The target surface covered here belongs to protein FAM33A from Malacalcyonacea. It is a long, mostly helical strip of nonpolar side chains with charged residues along its edges, and a 75-residue minibinder lays two helices against it. All structures and outcomes below are predictions from models, untested by experiment.

Target sequence: MAVEAATNRLEALVEKIDSDLDYAVLKLSNEFSEKFEDGLPSEINPVELIERLRKAKQEFKVLMKESDDIESKQKAIIQALCRATSEQMNKVLELQRHAGMQPNANTDNEELVILRQECGTAENMKVDDVSTDLKKYGKLTTTCRSGSNDFDPVTEEEFMNVSDLVRGRSKLEDVNQVYNALFTYFQKHRKVSRLTLKDMTKLGLKVSGATGSAKLKVLRTLNIIEISKDGSVKMV

Starting binder: SILEELMEIFVNDMIQLDIEFEELASLLPNEEMRKKIEKMRKEFKDAFKELISALKKLKKMEEEEEKKEEKKKRR

Folding the sequences together gives this model.
């Protein structure tokens, strides 16, 4: 949305510039062809510079088209993966039911039901939202931060893989500030299970409002924290 | 003059273009795309600076040519 709006404004400006260059070529040709017997000297002839600007315009348009094509292909791939994963999860659930595996279902079935719901919803979601859900599930199977005593900050790659709907206007630096503060607090105060929103504000964390809550949602999406219905958090 | 008009147009275009490229680059999540956009930002900016400089030189040459012609006709 914001990227599309910025792209549209830039494209309109490039078209205006193209018109301005056409105007300049016309005016320079008409006004100066008679004053300089052999035409404009080569070192100050703007025609070559105008052609450089037009070539750069063409390269910009190619680049934006390539960006759109890549985004479309990524969306199609993620939608196909979500459909395939949902079908496999349904088959696993049916096999578990036929095998009579009811008592063990509380944890595994809840996790599978949550994944199935998110994959089914993904058929109508944007690429960013689906990528976030798949990353969350993948992190649960290959966790590297759980149980670690060392602070392991969120990388730029991990932050960029979180949907921009979830990130909002939060920045990686701000997310890591909050993460570092929470990590340090829970490591120092091991008997504390959760921190409320008021507790975090008392500690000086800027986690209120749309941008503040986005920081916590990024950390939840990366499976670093858990957020309760009352807004309290704990380290996973 | 037309040269002053054109220089003013292109200075404004350069400034607006630089602003819009910076905004787009800040919104892109892909590092490779950000680098390509920043490269294009520099290419446009440099080309505009050269065009404006060429127009300034042309204006200076025009003024010198007219002064020479005026001196010859006063005899």
């Amino acid at each position: 949305m914001a990227v599309e709006a910025a792209t549209n404004r830039l494209e309109a400006l490039v078209e205006k510039i193209d018109s301005d260059l056409d105007y300049a070529v016309l005016k320079l040709s008409n006004e100066f062809s008679e004053k300089f017997e052999d035409g404009l000297p080569s070192e100050i002839n703007p025609v070559e510079l105008i052609e450089r600007l037009r070539k750069a315009k063409q390269e910009f348009k190619v680049l934006m088209k390539e960006s759109d094509d890549i985004e479309s292909k990524q969306k199609a791939i993620i939608q196909a993966l979500c459909r395939a994963t949902s079908e496999q999860m349904n088959k696993v659930l049916e096999l578990q039911r036929h095998a009579g595996m009811q008592p063990n279902a509380n944890t595994d079935n809840e996790e599978l039901v949550i994944l199935r719901q998110e994959c089914g919803t993904a058929e109508n979601m944007k690429v960013d939202d689906v990528s976030t859900d798949l990353k969350k599930y993948g992190k649960l199977t290959t966790t590297c931060r759980s149980g670690s005593n060392d602070f392991d900050p969120v990388t730029e790659e991990e932050f960029m893989n979180v949907s921009d709907l979830v990130r909002g206007r939060s920045k990686l630096e701000d997310v890591n500030q909050v993460y570092n503060a929470l990590f340090t607090y829970f490591q120092k105060h091991r008997k504390v299970s959760r921190l409320t929103l008021k507790d975090m504000t008392k500690l000086g964390l800027k986690v209120s409002g749309a941008t503040g809550s986005a920081k916590l949602k990024v950390l939840r999406t990366l499976n670093i924290i858990e957020i309760s219905k009352d807004g309290s958090v704990k380290m996973v | 003059s037309i040269l002053e008009e054109l220089m003013e147009i292109f200075v404004n275009d350069m400034i607006q273009l630089d602003i819009e490229f910076e905004e787009l680059a800040s919104l892109l999540p892909n590092e490779e795309m950000r680098k390509k956009i920043e490269k294009m930002r520099k290419e446009f900016k440099d080309a505009f600076k050269e065009l404006i400089s060429a127009l300034k030189k042309l204006k200076k040459m025009e003024e010198e040519e007219e002064k020479k012609e005026e001196k010859k006709k006063r005899r």

Substitutions are always in the binder, and target residues are marked as such. Each variant is built on and compared with the incumbent, the best design so far.

The first variant combines E5->I, I37->F and L51->V. E5 hydrogen-bonds to target Y23, I37 touches target L63, and L51 rests on target P46, L49 and I50. Predicted affinity is essentially unchanged, so the starting design stays. F37 adds target M64 and S67, while I5 leaves the interface and V51 loses target P46. Gains and losses may cancel.

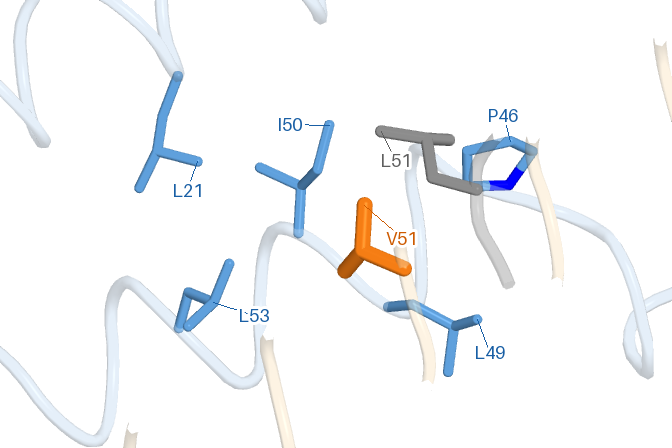
L51->V beside target P46, L49 and I50, with the old side chain gray, the new one orange and the target blue. In every panel, a dashed line is a polar contact in that particular model; some don't hold up in repeat predictions, and the text doesn't count them.

Next come P29->S, A47->L and A54->Q. P29, in the connecting loop, has no lasting contact; on the second helix, A47 meets target L53 and A54 meets target I44. Predicted affinity is higher, and this becomes the incumbent. L47 extends to target R52, Q54 reaches target L49 and hydrogen-bonds to the backbone of target N45, and S29 grazes target Q74. Longer side chains plausibly fill space the alanines left open, though no single substitution can be credited.

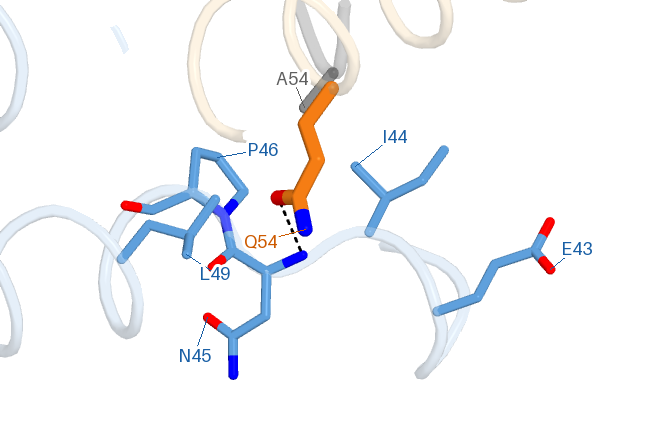
A54->Q near target I44, N45 and L49.

F44->Y, L55->I and E62->F follow. F44 lies against target L53, A56 and F60, L55 touches target L28, and E62 pairs with target K35. The set is predicted to be tolerated, without displacing the incumbent. Y44 trades target F60 for a hydrogen bond to the backbone of target K57, and I55 loses contact. F62 spreads over target E31, F32, K35 and F36, so more contact need not mean a better design.

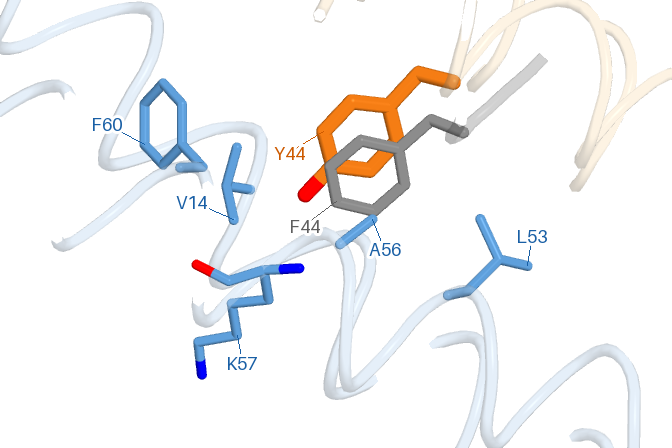
F44->Y among target L53, A56, K57 and F60.

Another variant pairs F44->Y with L3->F and L24->V. On the first helix, L3 touches target F32, and L24 touches target A6 and M64. Predicted affinity increases, and all three substitutions are carried forward. F3 sits against target L28 and F36, V24 against target A6 and L10, and Y44 repeats its backbone bond. S29 also gains a hydrogen bond to target Q74. Since Y44 brought no net gain earlier, a better fit of the first helix may contribute.

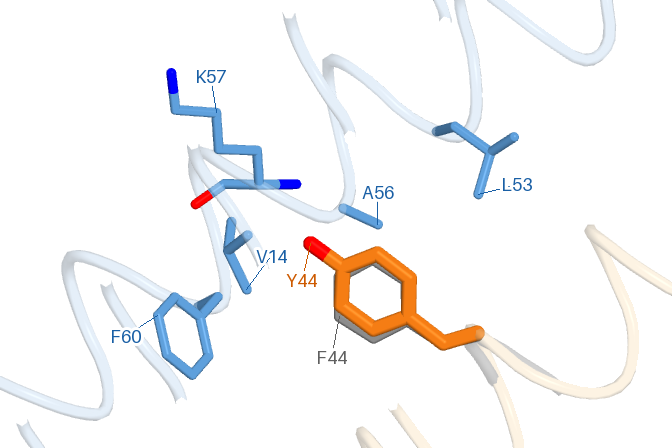
F44->Y with target A56, K57 and F60.

L28->V, K45->V and E65->Q alter the periphery. L28 brushes target V3, S67 and E71, E65 brushes target F36, and K45 has no stable partner. Predicted binding is about the same, and the incumbent stands. The replacements make faint contact at most, which probably explains the indifference.

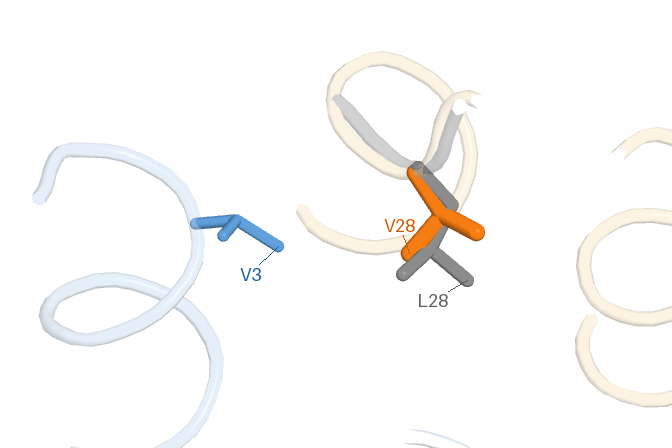
L28->V near target V3, with the old binder overlaid on the new pose.

Three glutamates change in E20->D, E22->L and E43->L. E20 forms a salt bridge with target R9 and lies on target L10 and L13, E22 has no steady contact, and E43 sits near the like charge of target E59. Predicted affinity holds level, and nothing is kept. The shorter D20 retains the leucines but loses the bridge, L22 stays uninvolved, and L43 meets target A56. Exposed ion pairs compete with water and often contribute little.

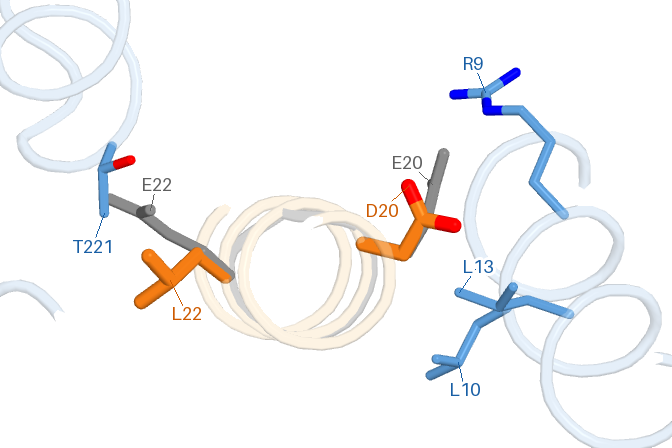
E20->D and E22->L with target R9, L10 and L13, the old binder overlaid on the new pose.

E20->D returns with L55->F and E62->D. L55 now only skims target L28, while E62 bridges to target K35 close to target E31. Again the incumbent stays, with similar predicted affinity. F55 settles against target L28, D62 keeps its ion pair, and D20 once more lacks one, suggesting that the bridge from position 20 is dispensable.

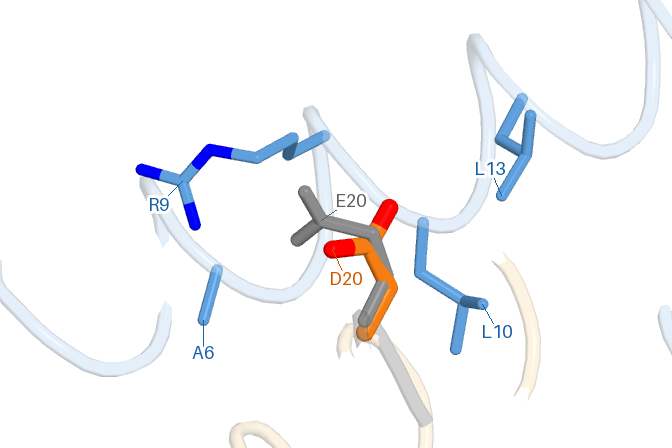
E20->D beside target R9, L10 and L13.

Consider E43->K, Y44->W and L47->W. E43 neighbors target E59, Y44 bonds to the backbone of target K57, and L47 covers target R52 and L53. Predicted binding is weaker, and the variant is dropped. K43 gains a salt bridge with target E59, but W44 loses the backbone bond. Both tryptophans lie on target L53 and A56, and binder M40 loses target A56. Two large rings a helical turn apart may crowd this patch.

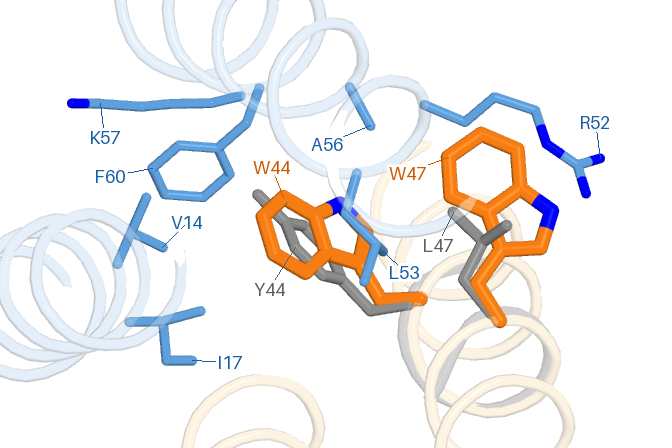
Y44->W and L47->W around target R52, L53, A56 and K57.

The next variant joins E20->D to I37->H and L51->M. I37 touches target L63, and L51 spans target P46, L49 and I50. These substitutions are predicted to be tolerated but are not adopted. D20 behaves as before, H37 adds target M64, and M51 preserves all of leucine's partners, as suits a flexible nonpolar chain of similar size.

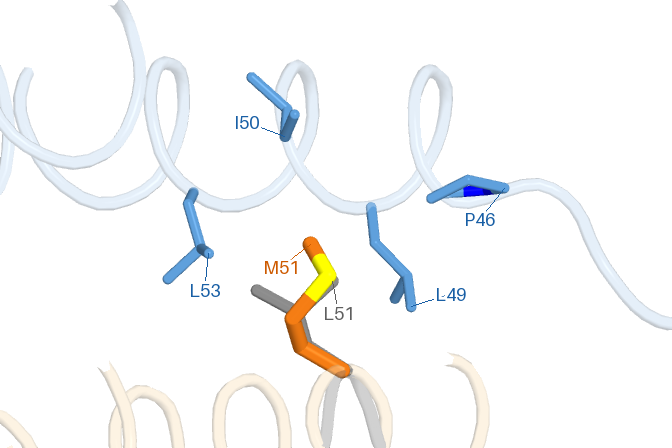
L51->M against target P46, L49 and I50, with the old binder overlaid on the new pose.

Now take D13->I, L47->D and M61->F. D13 pairs with target K16 near target I17 and D20, L47 lies on target R52 and L53, and M61 touches target F36 and P41. Predicted affinity is much lower, so the incumbent remains. I13 loses the salt bridge, F61 loses target P41, and binder S29 no longer bonds to target Q74. D47 pairs with target R52 but puts a charge against target L53. Shielding that charge from water could be costly, although any of the substitutions may be responsible.

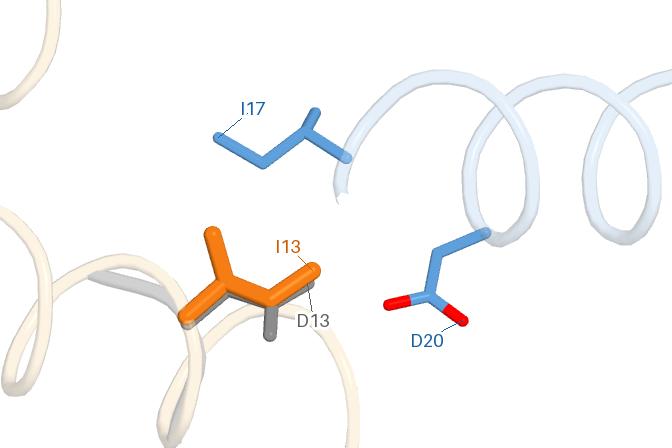
D13->I near target I17 and D20, with the old binder overlaid on the new pose.

E5->N, E23->D and E62->D each shorten a side chain. E5 bonds to target Y23, E23 touches target A6 and pairs with target R9, and E62 pairs with target K35. Predicted affinity scarcely moves, leaving the incumbent in place. Both aspartates keep their salt bridges, while N5 merely brushes target Y23. As with I5, that hydrogen bond appears expendable.

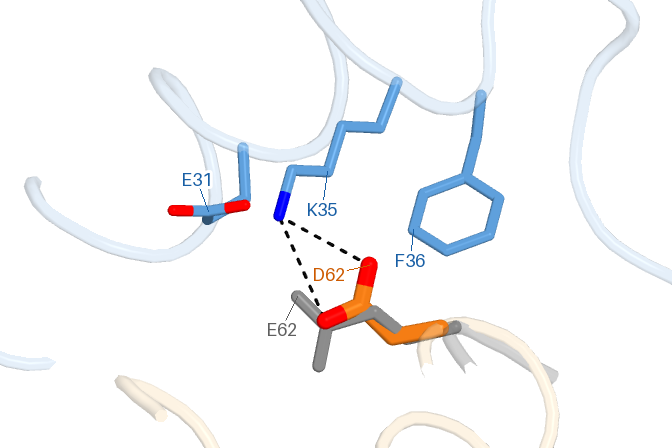
E62->D near target E31, K35 and F36.

In I9->M, E23->M and L27->H, the old residues touch target D20 and Y23, target A6 and R9, and target A2 and V3, respectively. The combination is predicted to be neutral and is set aside. M9 and H27 keep the same partners, but M23 makes only glancing contact, so this bridge to target R9 also seems optional.

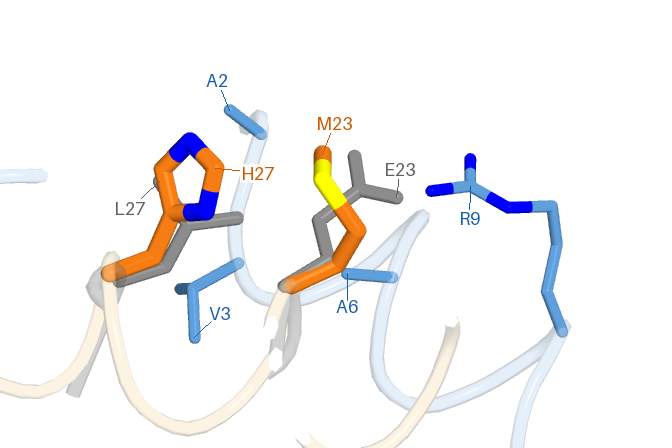
L27->H and E23->M beside target A2, V3, A6 and R9.

Then come I2->R, F3->L and E23->K. I2 lies on target K27 and E31, F3 on target L28 and F36, and E23 pairs with target R9. Predicted binding is comparable, and the incumbent is retained. R2 bridges to target E31 but approaches target K27, K23 faces the like charge of target R9, and L3 returns to target F32. Unless effects cancel, phenylalanine is not required at position 3.

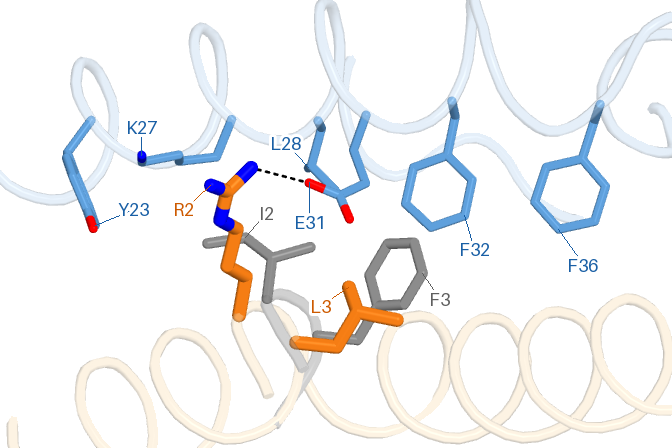
I2->R and F3->L near target K27, L28, E31, F32 and F36.

Another set is L47->F, L51->Y and E66->A. L47 covers target R52 and L53, L51 covers target P46, L49 and I50, and E66 has no steady partner. It is predicted to be severely damaging and is discarded. Y51 abandons its patch for target L21, F47 shifts from target L53 to L49, and binder F48 also loses target L53. A66 remains out of contact, so the likelier cause is that the rings disrupt a close fit.

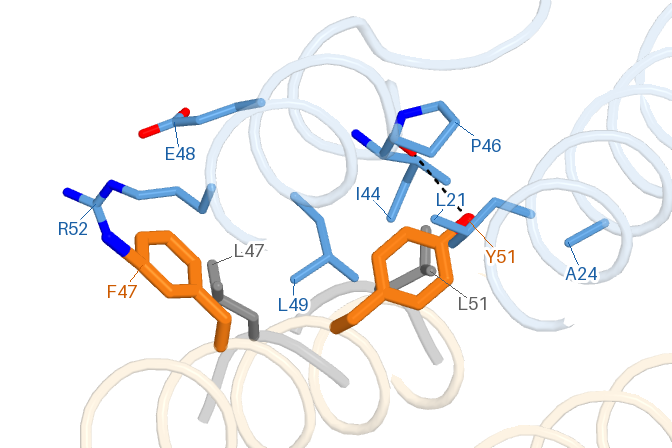
L51->Y and L47->F among target L21, P46, L49 and R52.

E20->M, E43->N and E65->A remove acids that respectively pair with target R9, neighbor target E59 and graze target F36. Predicted affinity shows no clear change, and the incumbent holds. M20 lies along target R9, L10 and L13, N43 makes slight contact, and A65 makes none. Packing seems sufficient at position 20.

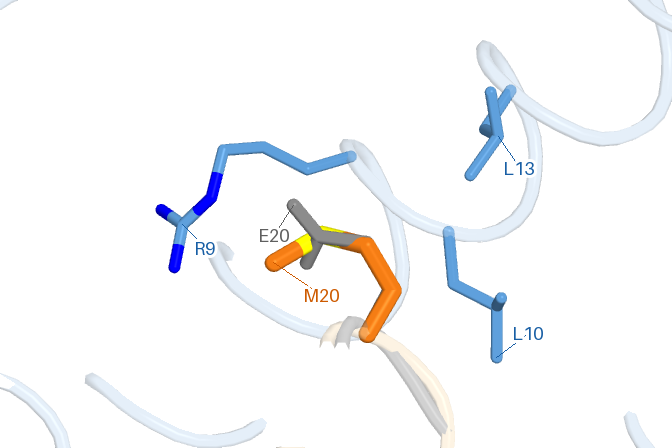
M20 from E20->M against target R9, L10 and L13, with the old binder overlaid on the new pose.

The best design overall carries L3->F, L24->V, P29->S, F44->Y, A47->L and A54->Q. Its predicted affinity is much higher than that of the start, and its interface is modelled with confidence.

Final binder: SIFEELMEIFVNDMIQLDIEFEEVASLLSNEEMRKKIEKMRKEYKDLFKELISQLKKLKKMEEEEEKKEEKKKRR

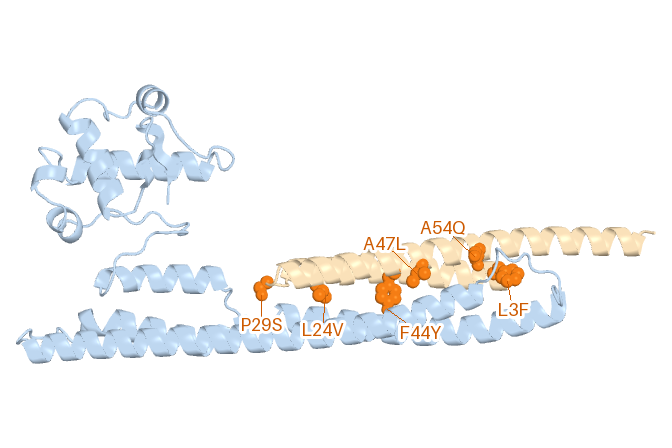
The whole final complex, with the target pale blue, the binder pale orange and side chains that differ from the start as orange spheres.

For this target, the predictions favor a nonpolar core with well-placed hydrogen bonds. Binder L6, F10, L17, F21, M40, F48 and L58 supply much of that core, though they are never varied. The clearest preference is for medium, nonpolar side chains at binder positions 47 and 51, over target P46, L49, I50 and L53: leucine at 47, and leucine, methionine or valine at 51. Binder Y44 and Q54 bonding to target backbone, S29 reaching target Q74, and nonpolar F3 and V24 all accompany predicted gains, but only in combination.

Binder positions 5, 20, 23 and 62 accept varied chemistry, and new salt bridges bring no evident predicted benefit. The predictions argue against aromatic rings at 47 and 51, tryptophan at 44 and an acid at 47, and for caution in replacing binder D13 or M61, although each of these warnings rests on substitutions made together.